The target is an Hsp20/alpha crystallin family protein from Desulfurococcaceae, possibly a single domain of it, and the binder is a 73-residue minibinder with three helices.

Target sequence: MTSDEGPLDRLFKRIEKAMREIEEAVTREVERAIKELKHEEREVRVFAESIEPLYTMRDLGDRIVIYVDIPYADTEKVNVWFEDNVMYVKAKLRSRLDIGKWSERYRGVEVEEYNLSITLPIRPRPEKTTIRVKRGVLEVVIYK

Starting binder sequence: MMSEEEKYRRIRLEMYKEKLKRLLKKFEREGRDEEAEEVREILEILENIDVNSEEAKKLADYMPFYIYILENQ

Predicted starting complex, target first:
Amino acid sequence: MTSDEGPLDRLFKRIEKAMREIEEAVTREVERAIKELKHEEREVRVFAESIEPLYTMRDLGDRIVIYVDIPYADTEKVNVWFEDNVMYVKAKLRSRLDIGKWSERYRGVEVEEYNLSITLPIRPRPEKTTIRVKRGVLEVVIYK
Amino acid sequence: MMSEEEKYRRIRLEMYKEKLKRLLKKFEREGRDEEAEEVREILEILENIDVNSEEAKKLADYMPFYIYILENQ
Repeated sequence: MTSDEGPLDRLFKRIEKAMREIEEAVTREVERAIKELKHEEREVRVFAESIEPLYTMRDLGDRIVIYVDIPYADTEKVNVWFEDNVMYVKAKLRSRLDIGKWSERYRGVEVEEYNLSITLPIRPRPEKTTIRVKRGVLEVVIYK
Repeated sequence: MMSEEEKYRRIRLEMYKEKLKRLLKKFEREGRDEEAEEVREILEILENIDVNSEEAKKLADYMPFYIYILENQ
């Protein structure tokens, strides 16, 4: 083991190494593809993907609080709405995230948004509901 | 007593631990020993992390996506 390095440091280094190796492979592939193609820019086929964010729901007696983890979301493009007793969230990322860097299985896949639906234990009343985004967390408060 | 930033970091950390514990049980049931061991290592890190460390703050940028990849294997 290297001195003074904890398990967390090793995890981050493993992640950074994997990302660097993927970035280098993509660079080599692009350079080779450019050499084989004419002058025209050829757009690589990319599949846009939505992911389900993590969330937690707490009942505080007089209200329900829902926290939704949406790191990298553009706060100007977070949409929350309700239909009956279901809450929907769509939140666009500030930029598309290439998850192919983490797994070859996801090569050519970019995450562009979060998408979530949650069945609530009550039907929310819009005038008694607050929505805010702070520090990459969407907070929804629904008063009973 | 607790800053709003620290509050949200603790909430996020608990979300990650809860999800990873569910994935661990899933991988164990399915006999996926390598994935289970990876999740155990990550959980050990998260259980001992200082929520106010720079490492904890940085982790949040990657954890949801990493978990998504683990879950959809």

The site on the target includes a helix bearing Leu8, Phe12 and Ile15, a strand-and-loop surface around Leu54, Tyr67 and Asp69, a charged patch around Arg135, and a hydrophobic region around Ile51 and Trp102. Every structure and binding outcome here comes from computation, with nothing measured by experiment. Each design mutates the baseline, the best binder so far, and mutated residues always belong to the binder.

Q: If I mutate serine 3 to threonine, does predicted binding go down?

A: No, it goes up. Neither side chain at this loop position holds a contact with the target. Binder Tyr8 gains packing on target Arg135, while binder Leu59 leaves target Phe12, so the contacts offer no clear explanation. Thr3 joins the baseline.

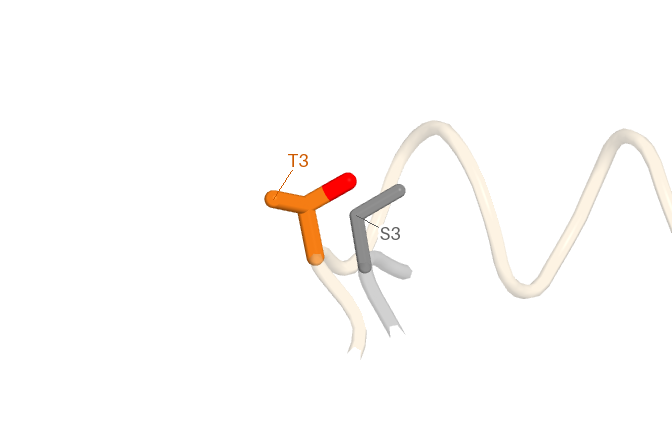
Serine 3 to threonine, with no target residue near enough to draw; close-ups show the old side chain gray, the new one orange and target residues blue. In every panel, a dashed line is a polar contact in that particular model; a bond that most other predictions lack is treated as absent in the text.

Q: True or false: with isoleucine 49 to valine, the binder is predicted to bind less well than the baseline.

A: True. Val49, in a loop, rests against target Leu8, where isoleucine had no stable contact. However, binder Glu38 and Glu41 lose salt bridges to target Arg14 and Arg10, and binder Tyr16 stops packing on target Asp69. These indirect losses may outweigh the gain, and the baseline stands.

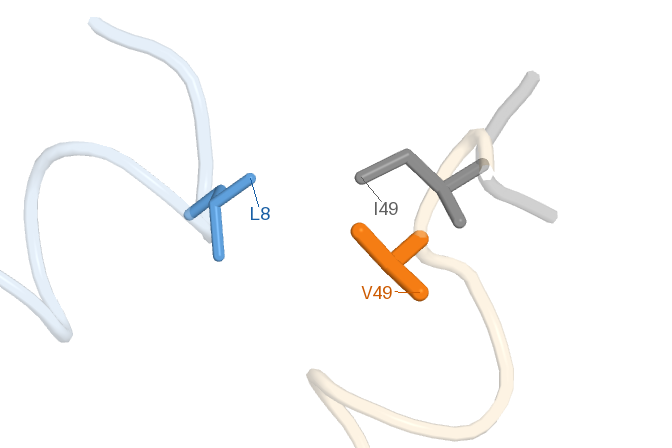
Isoleucine 49 to valine, beside target Leu8.

Q: Verdict on tyrosine 68 to phenylalanine?

A: Detrimental, by prediction. Tyr68 in helix 3 packs against target Ile51, whereas phenylalanine finds no lasting contact. Binder Tyr66 gains target Ile15, but binder Tyr16 loses its packing on target Asp69. Since only a hydroxyl is removed, that group may help position the ring. Tyr68 stays.

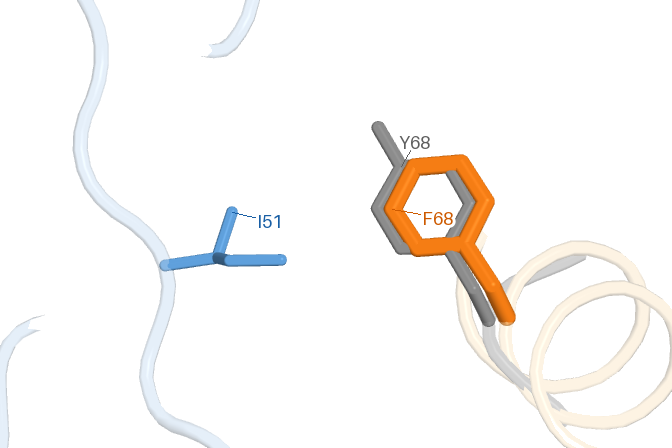
Tyrosine 68 to phenylalanine, beside target Ile51.

Q: Is predicted binding impaired by lysine 7 to isoleucine?

A: Yes, it is impaired. Lys7 in helix 1 forms a salt bridge with target Glu139, although it also lies near the like-charged target Arg132. Isoleucine removes both interactions and adds none, suggesting that a polar residue suits this charged patch better. Lys7 stays.

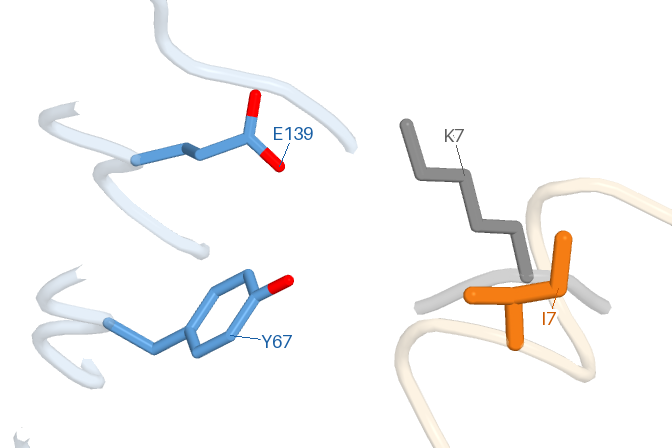
Lysine 7 to isoleucine, with target Tyr67 and Glu139.

Q: What verdict would you give methionine 15 to isoleucine together with isoleucine 49 to valine?

A: Favourable; predicted binding goes up. In helix 1, Ile15 keeps methionine's packing on target Leu54, Tyr55, Thr56 and Tyr67 but no longer reaches Asp69. Val49 makes no stable contact. Binder Glu4 switches its salt bridge from target Arg132 to Arg135, binder Glu18 gains a hydrogen bond to target Thr56, and binder Lys7 lets go of target Glu139.

Because Val49 alone does worse on the same baseline, the gain probably comes from Ile15, whose compact, less flexible side chain may fit this surface more snugly. Both mutations are carried forward.

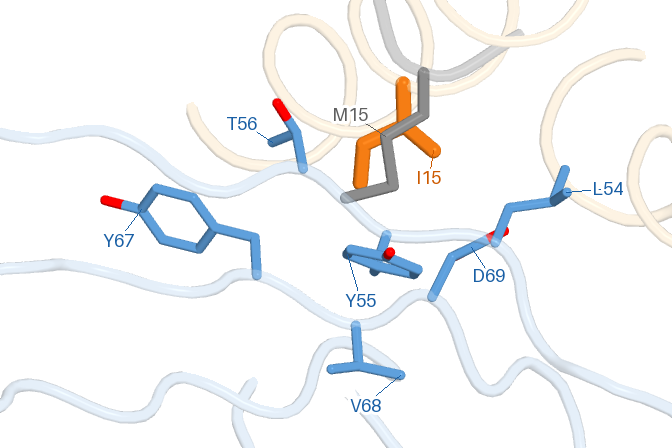
Methionine 15 to isoleucine, with target Leu54, Tyr55, Thr56, Tyr67 and Asp69.

Q: If I introduce lysine 58 to arginine and leucine 59 to isoleucine, does computed binding go down?

A: Yes, it drops. Both helix 3 positions gain contacts where they had none, Arg58 with target Phe12 and Ile59 with target Leu8. Yet binder Arg12 loses its hydrogen bond to the backbone of target Arg135, and binder Ile69 and Asn72 lose hold of target Tyr106. The new packing may pull the binder away from these other anchors. Neither mutation can be blamed alone, and neither is kept.

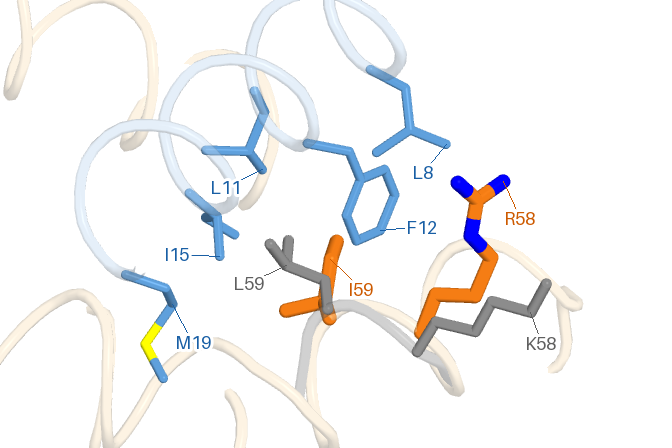
Lysine 58 to arginine and leucine 59 to isoleucine, with target Leu8, Leu11, Phe12, Ile15 and Met19.

Q: True or false: glutamate 14 to arginine plus phenylalanine 65 to tyrosine leaves predicted binding below the baseline.

A: True. Glu14 in helix 1 only grazes target Arg58, and arginine puts a like charge beside it. In helix 3, Tyr65 keeps the packing on target Ile51 and Leu97, trades Trp102 for Tyr72, and hydrogen-bonds to target Tyr114 and the Pro71 backbone. Charge repulsion or the cost of burying a hydroxyl could explain the decline, but the pair cannot be separated. Both are discarded.

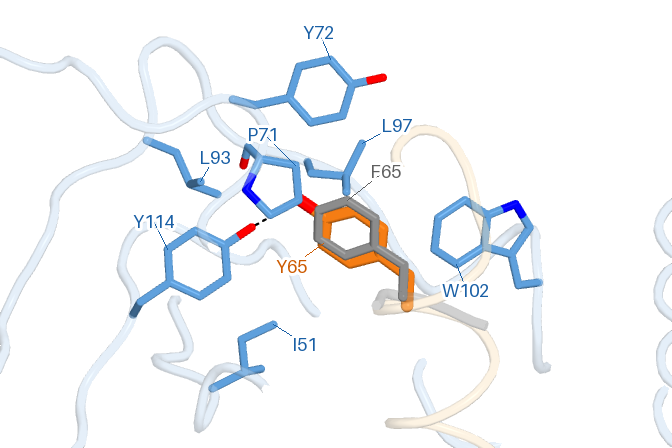
Phenylalanine 65 to tyrosine, with target Ile51, Pro71, Tyr72, Leu97, Trp102 and Tyr114.

Q: Verdict on tyrosine 16 to glutamine?

A: Beneficial in the model. This helix 1 position keeps its packing on target Leu54 and its hydrogen bond to target Asp69, but no longer presses a ring against that carboxylate. Binder Asp61 gains target Pro71, and binder Tyr62 gains target Ala18 and Trp102, although binder Arg12 and Glu18 lose hydrogen bonds. The slimmer amide may satisfy Asp69 while letting helix 3 settle closer. Gln16 enters the baseline.

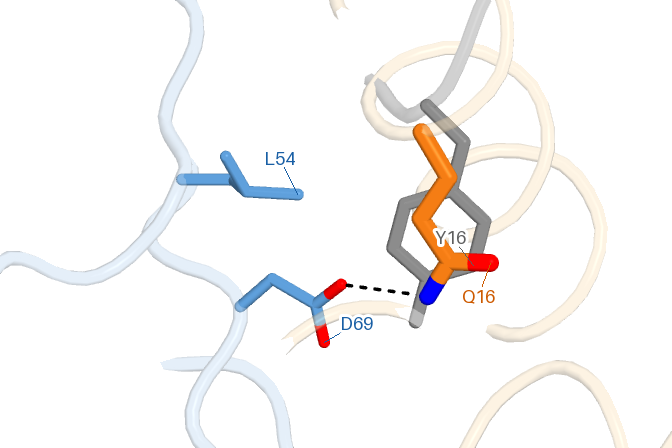
Tyrosine 16 to glutamine, with target Leu54 and Asp69.

Q: Is computed binding impaired by tyrosine 8 to aspartate?

A: Yes. Tyr8 in helix 1 lies against target Lys134, Arg135 and Val137 and hydrogen-bonds to Glu139. Aspartate forms salt bridges with target Arg132 and Arg135, but of the old packing it retains only Arg135. Binder Glu4 and Glu5 also lose their bridges to that arginine. The new charge seems to displace existing partners while sacrificing the ring's broad contact. Tyr8 stays.

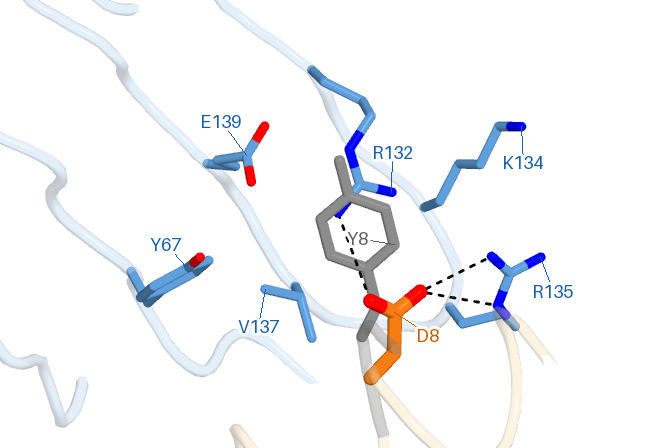
Tyrosine 8 to aspartate, with target Arg132, Lys134, Arg135, Val137 and Glu139.

Q: What verdict would you give aspartate 33 to glutamate?

A: Neutral; predicted binding is about flat. Neither acid at this helix 2 position engages the target, and the charge is conserved. Binder Tyr62 slips off target Ile15 and Ala18 at no evident cost. The baseline is unchanged.

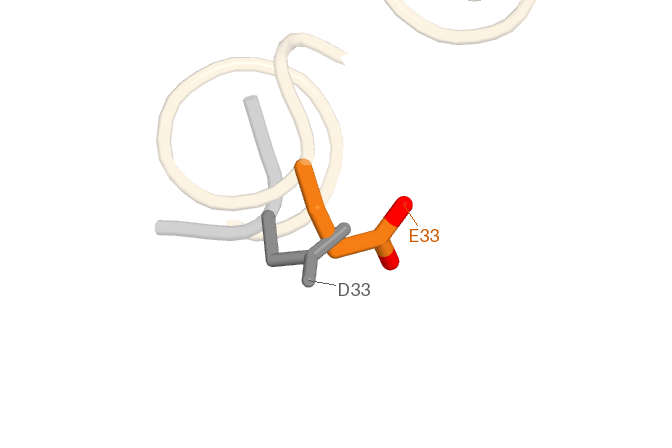
Aspartate 33 to glutamate, with no target residue near enough to draw.

Q: If I combine tyrosine 8 to aspartate with arginine 32 to lysine, does predicted binding go down?

A: Yes, it drops sharply. Asp8 again bridges to target Arg132 and Arg135, packing only on Val137, while binder Glu4 and Glu5 again lose their bridges to Arg135. Binder Ile42 also leaves target Leu11. Loop position 32 has no stable contact with either side chain, so the contacts do not clearly explain why this is worse than Asp8 alone. Both mutations are dropped.

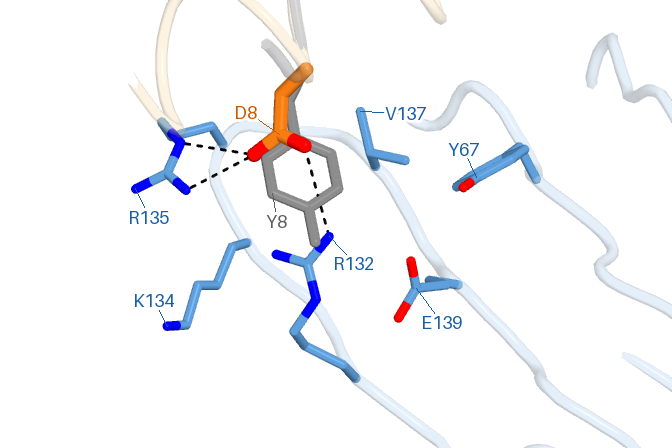
Tyrosine 8 to aspartate, with target Arg132, Arg135, Val137 and Glu139.

Q: True or false: with aspartate 33 to glutamate and glutamine 73 to asparagine, modelled binding falls short of the baseline.

A: False; it is about as good. Position 33 remains out of contact. The terminal Gln73 packs on target Arg105 and shares a backbone hydrogen bond with it, whereas the shorter asparagine merely brushes it. This contact at the chain's end appears to matter little. The baseline stands.

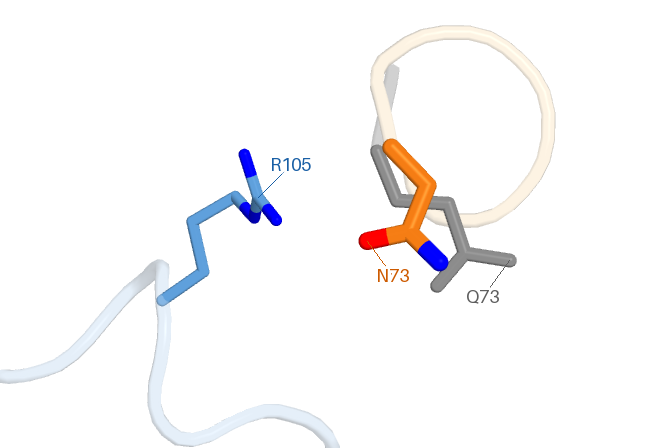
Glutamine 73 to asparagine, beside target Arg105.

Q: Verdict on arginine 22 to glutamate?

A: Neutral, as computed. The charge reverses, but this helix 1 position has no stable target partner before or after, which probably explains the tolerance. Binder Asp61 loses its packing on target Pro71. Arg22 stays.

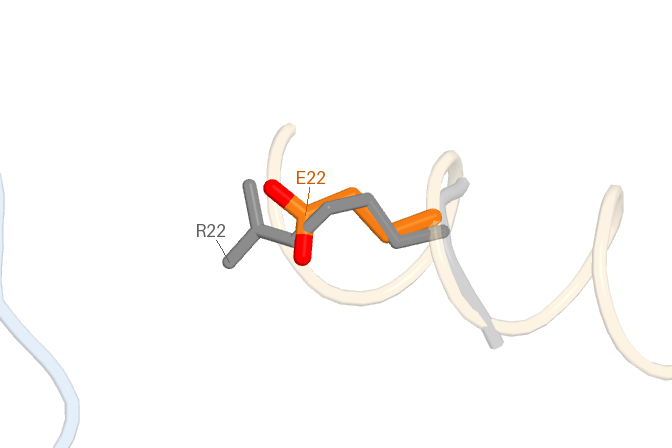
Arginine 22 to glutamate, with no target residue near enough to draw.

Q: Is predicted binding impaired by asparagine 52 to serine?

A: No, it is preserved. One small polar residue replaces another in a loop that makes no contact at this position. Binder Asp61 again leaves target Pro71, suggesting that this contact is dispensable. Asn52 stays.

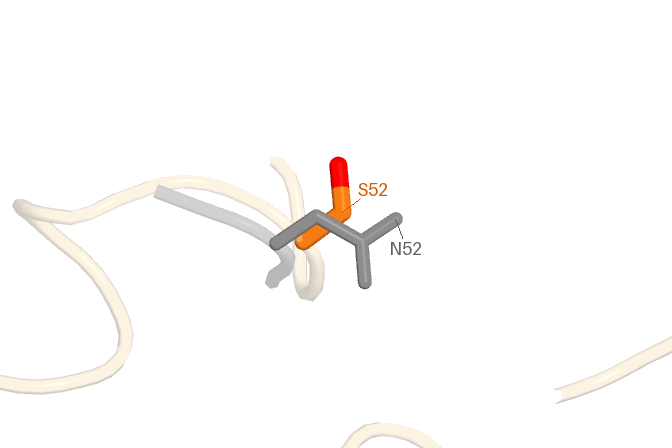
Asparagine 52 to serine, with no target residue near enough to draw.

Q: What verdict would you give tyrosine 62 to lysine?

A: Neutral; modelled binding barely moves. Tyr62 in helix 3 packs on target Ile15, Ala18 and Trp102. Lysine keeps Trp102 and exchanges the others for Phe12, while binder Phe65 gains target Val111 and binder Ile42 loses target Leu11. An aromatic ring seems optional here, though Tyr62 remains in the baseline.

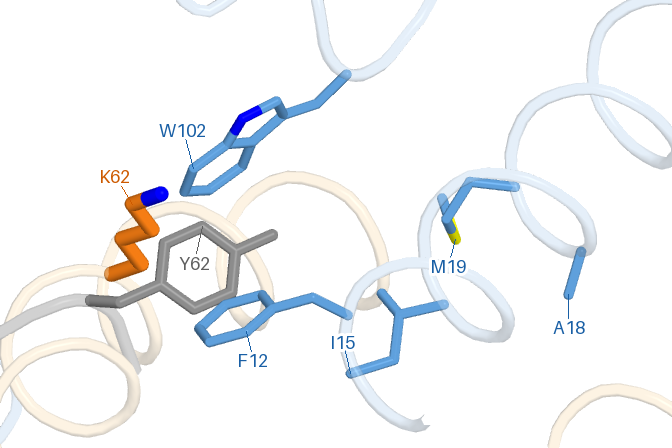
Tyrosine 62 to lysine, with target Phe12, Ile15, Ala18 and Trp102.

Q: If I mutate isoleucine 11 to threonine, does predicted binding go down?

A: Yes, it drops. Both side chains at this helix 1 position pack on target Tyr67, but the smaller, polar threonine probably covers the ring less well. Binder Glu4 also shifts its salt bridge from target Arg135 to Arg132, and binder Tyr62 loses target Ala18. Ile11 stays.

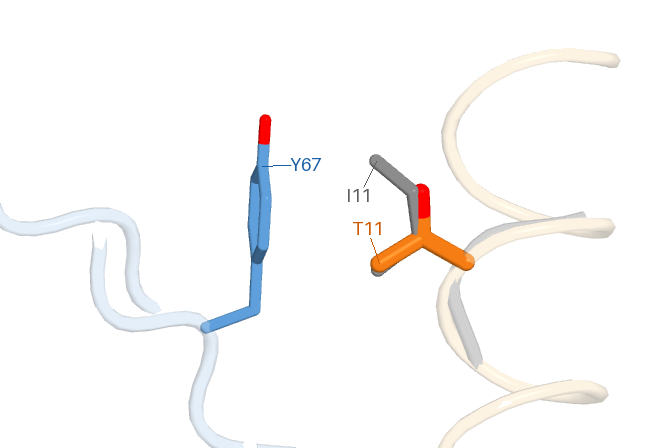
Isoleucine 11 to threonine, beside target Tyr67.

Q: True or false: glutamate 5 to threonine weakens predicted binding.

A: False; it binds about as well in the model. Glu5 in helix 1 packs on target Arg135 and forms a salt bridge with it, while threonine makes a hydrogen bond instead. A neutral polar partner seems sufficient, perhaps because binder Glu4 still pairs with that arginine. The baseline keeps Glu5.

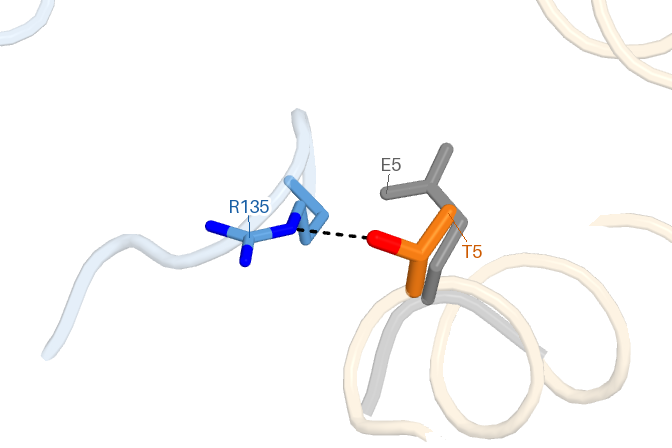
Glutamate 5 to threonine, beside target Arg135.

Q: Verdict on isoleucine 15 to tyrosine with lysine 58 to arginine?

A: Strongly detrimental, by prediction. Tyr15 keeps the packing on target Leu54, Tyr55, Thr56 and Tyr67 and adds packing and a hydrogen bond with Asp69. Meanwhile, binder Arg12 stops packing on that aspartate. Arg58 loses lysine's contact with target Met19, and binder Tyr62 leaves target Ile15 and Ala18. The bulky ring may crowd the interface, but Arg58 appears in an earlier weaker design too, so either could be responsible. Neither is kept.

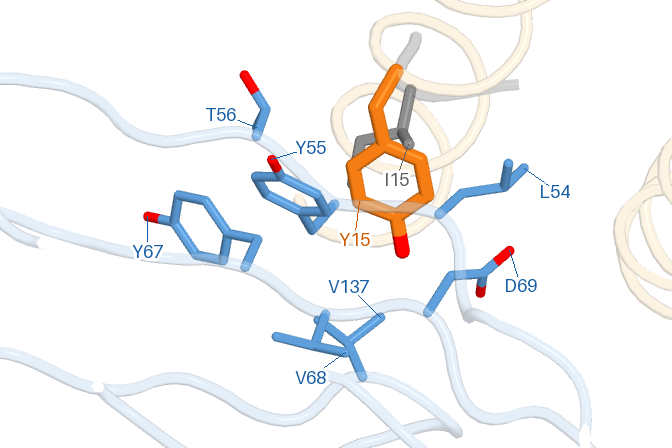
Isoleucine 15 to tyrosine, with target Leu54, Tyr55, Thr56, Tyr67 and Asp69.

Q: Is computed binding impaired by tyrosine 62 to asparagine?

A: No, it is preserved. Like lysine, asparagine keeps target Trp102 and meets Phe12 in place of Ile15 and Ala18. Binder Asp61 loses target Pro71. With such different side chains performing alike, position 62 appears permissive. The baseline stands.

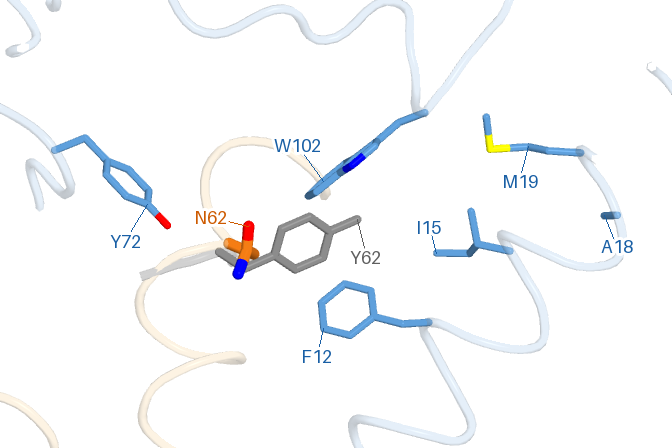
Tyrosine 62 to asparagine, with target Phe12, Ile15, Ala18 and Trp102.

The best design overall carries serine 3 to threonine, methionine 15 to isoleucine, tyrosine 16 to glutamine and isoleucine 49 to valine. It is predicted to bind far better than the starting binder, with a confidently modelled interface.

Final binder sequence: MMTEEEKYRRIRLEIQKEKLKRLLKKFEREGRDEEAEEVREILEILENVDVNSEEAKKLADYMPFYIYILENQ

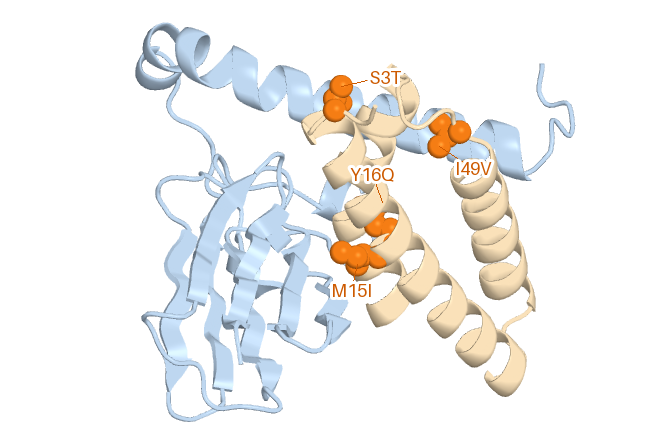
The whole final complex, with the target pale blue, the binder pale orange and side chains that differ from the start as orange spheres.

For this target, the predictions favor a helix 1 that combines close packing with well-placed polar groups. Binder Tyr8 lies across target Lys134, Arg135 and Val137, and binder Ile11 covers target Tyr67. A compact hydrophobe at position 15 fits against target Leu54 through Thr56. Binder Arg12 and the slim Gln16 supply a salt bridge and a hydrogen bond to target Asp69, while binder Glu4 and a polar residue at position 5 meet target Arg135. Lysine is preferred to isoleucine at position 7, although its salt bridge does not persist.

In helix 3, the favored design places Phe65 among target Ile51, Leu97 and Trp102, and Tyr68 against target Ile51 with a hydrogen bond to target Glu49. Binder Ile69 and Asn72 hold target Tyr106. Positions 22, 33, 52, 62 and 73 tolerate the mutations tried, and threonine is favored over serine at position 3 for no visible reason.

The predictions argue against aspartate at position 8, a small polar residue at 11 and removal of the hydroxyl at 68. Arg14, Tyr15, Arg58, Ile59 and Tyr65 in the binder also warrant caution, though each is tested only in a pair. Above all, they favor keeping the existing anchors together over adding a local contact that displaces them.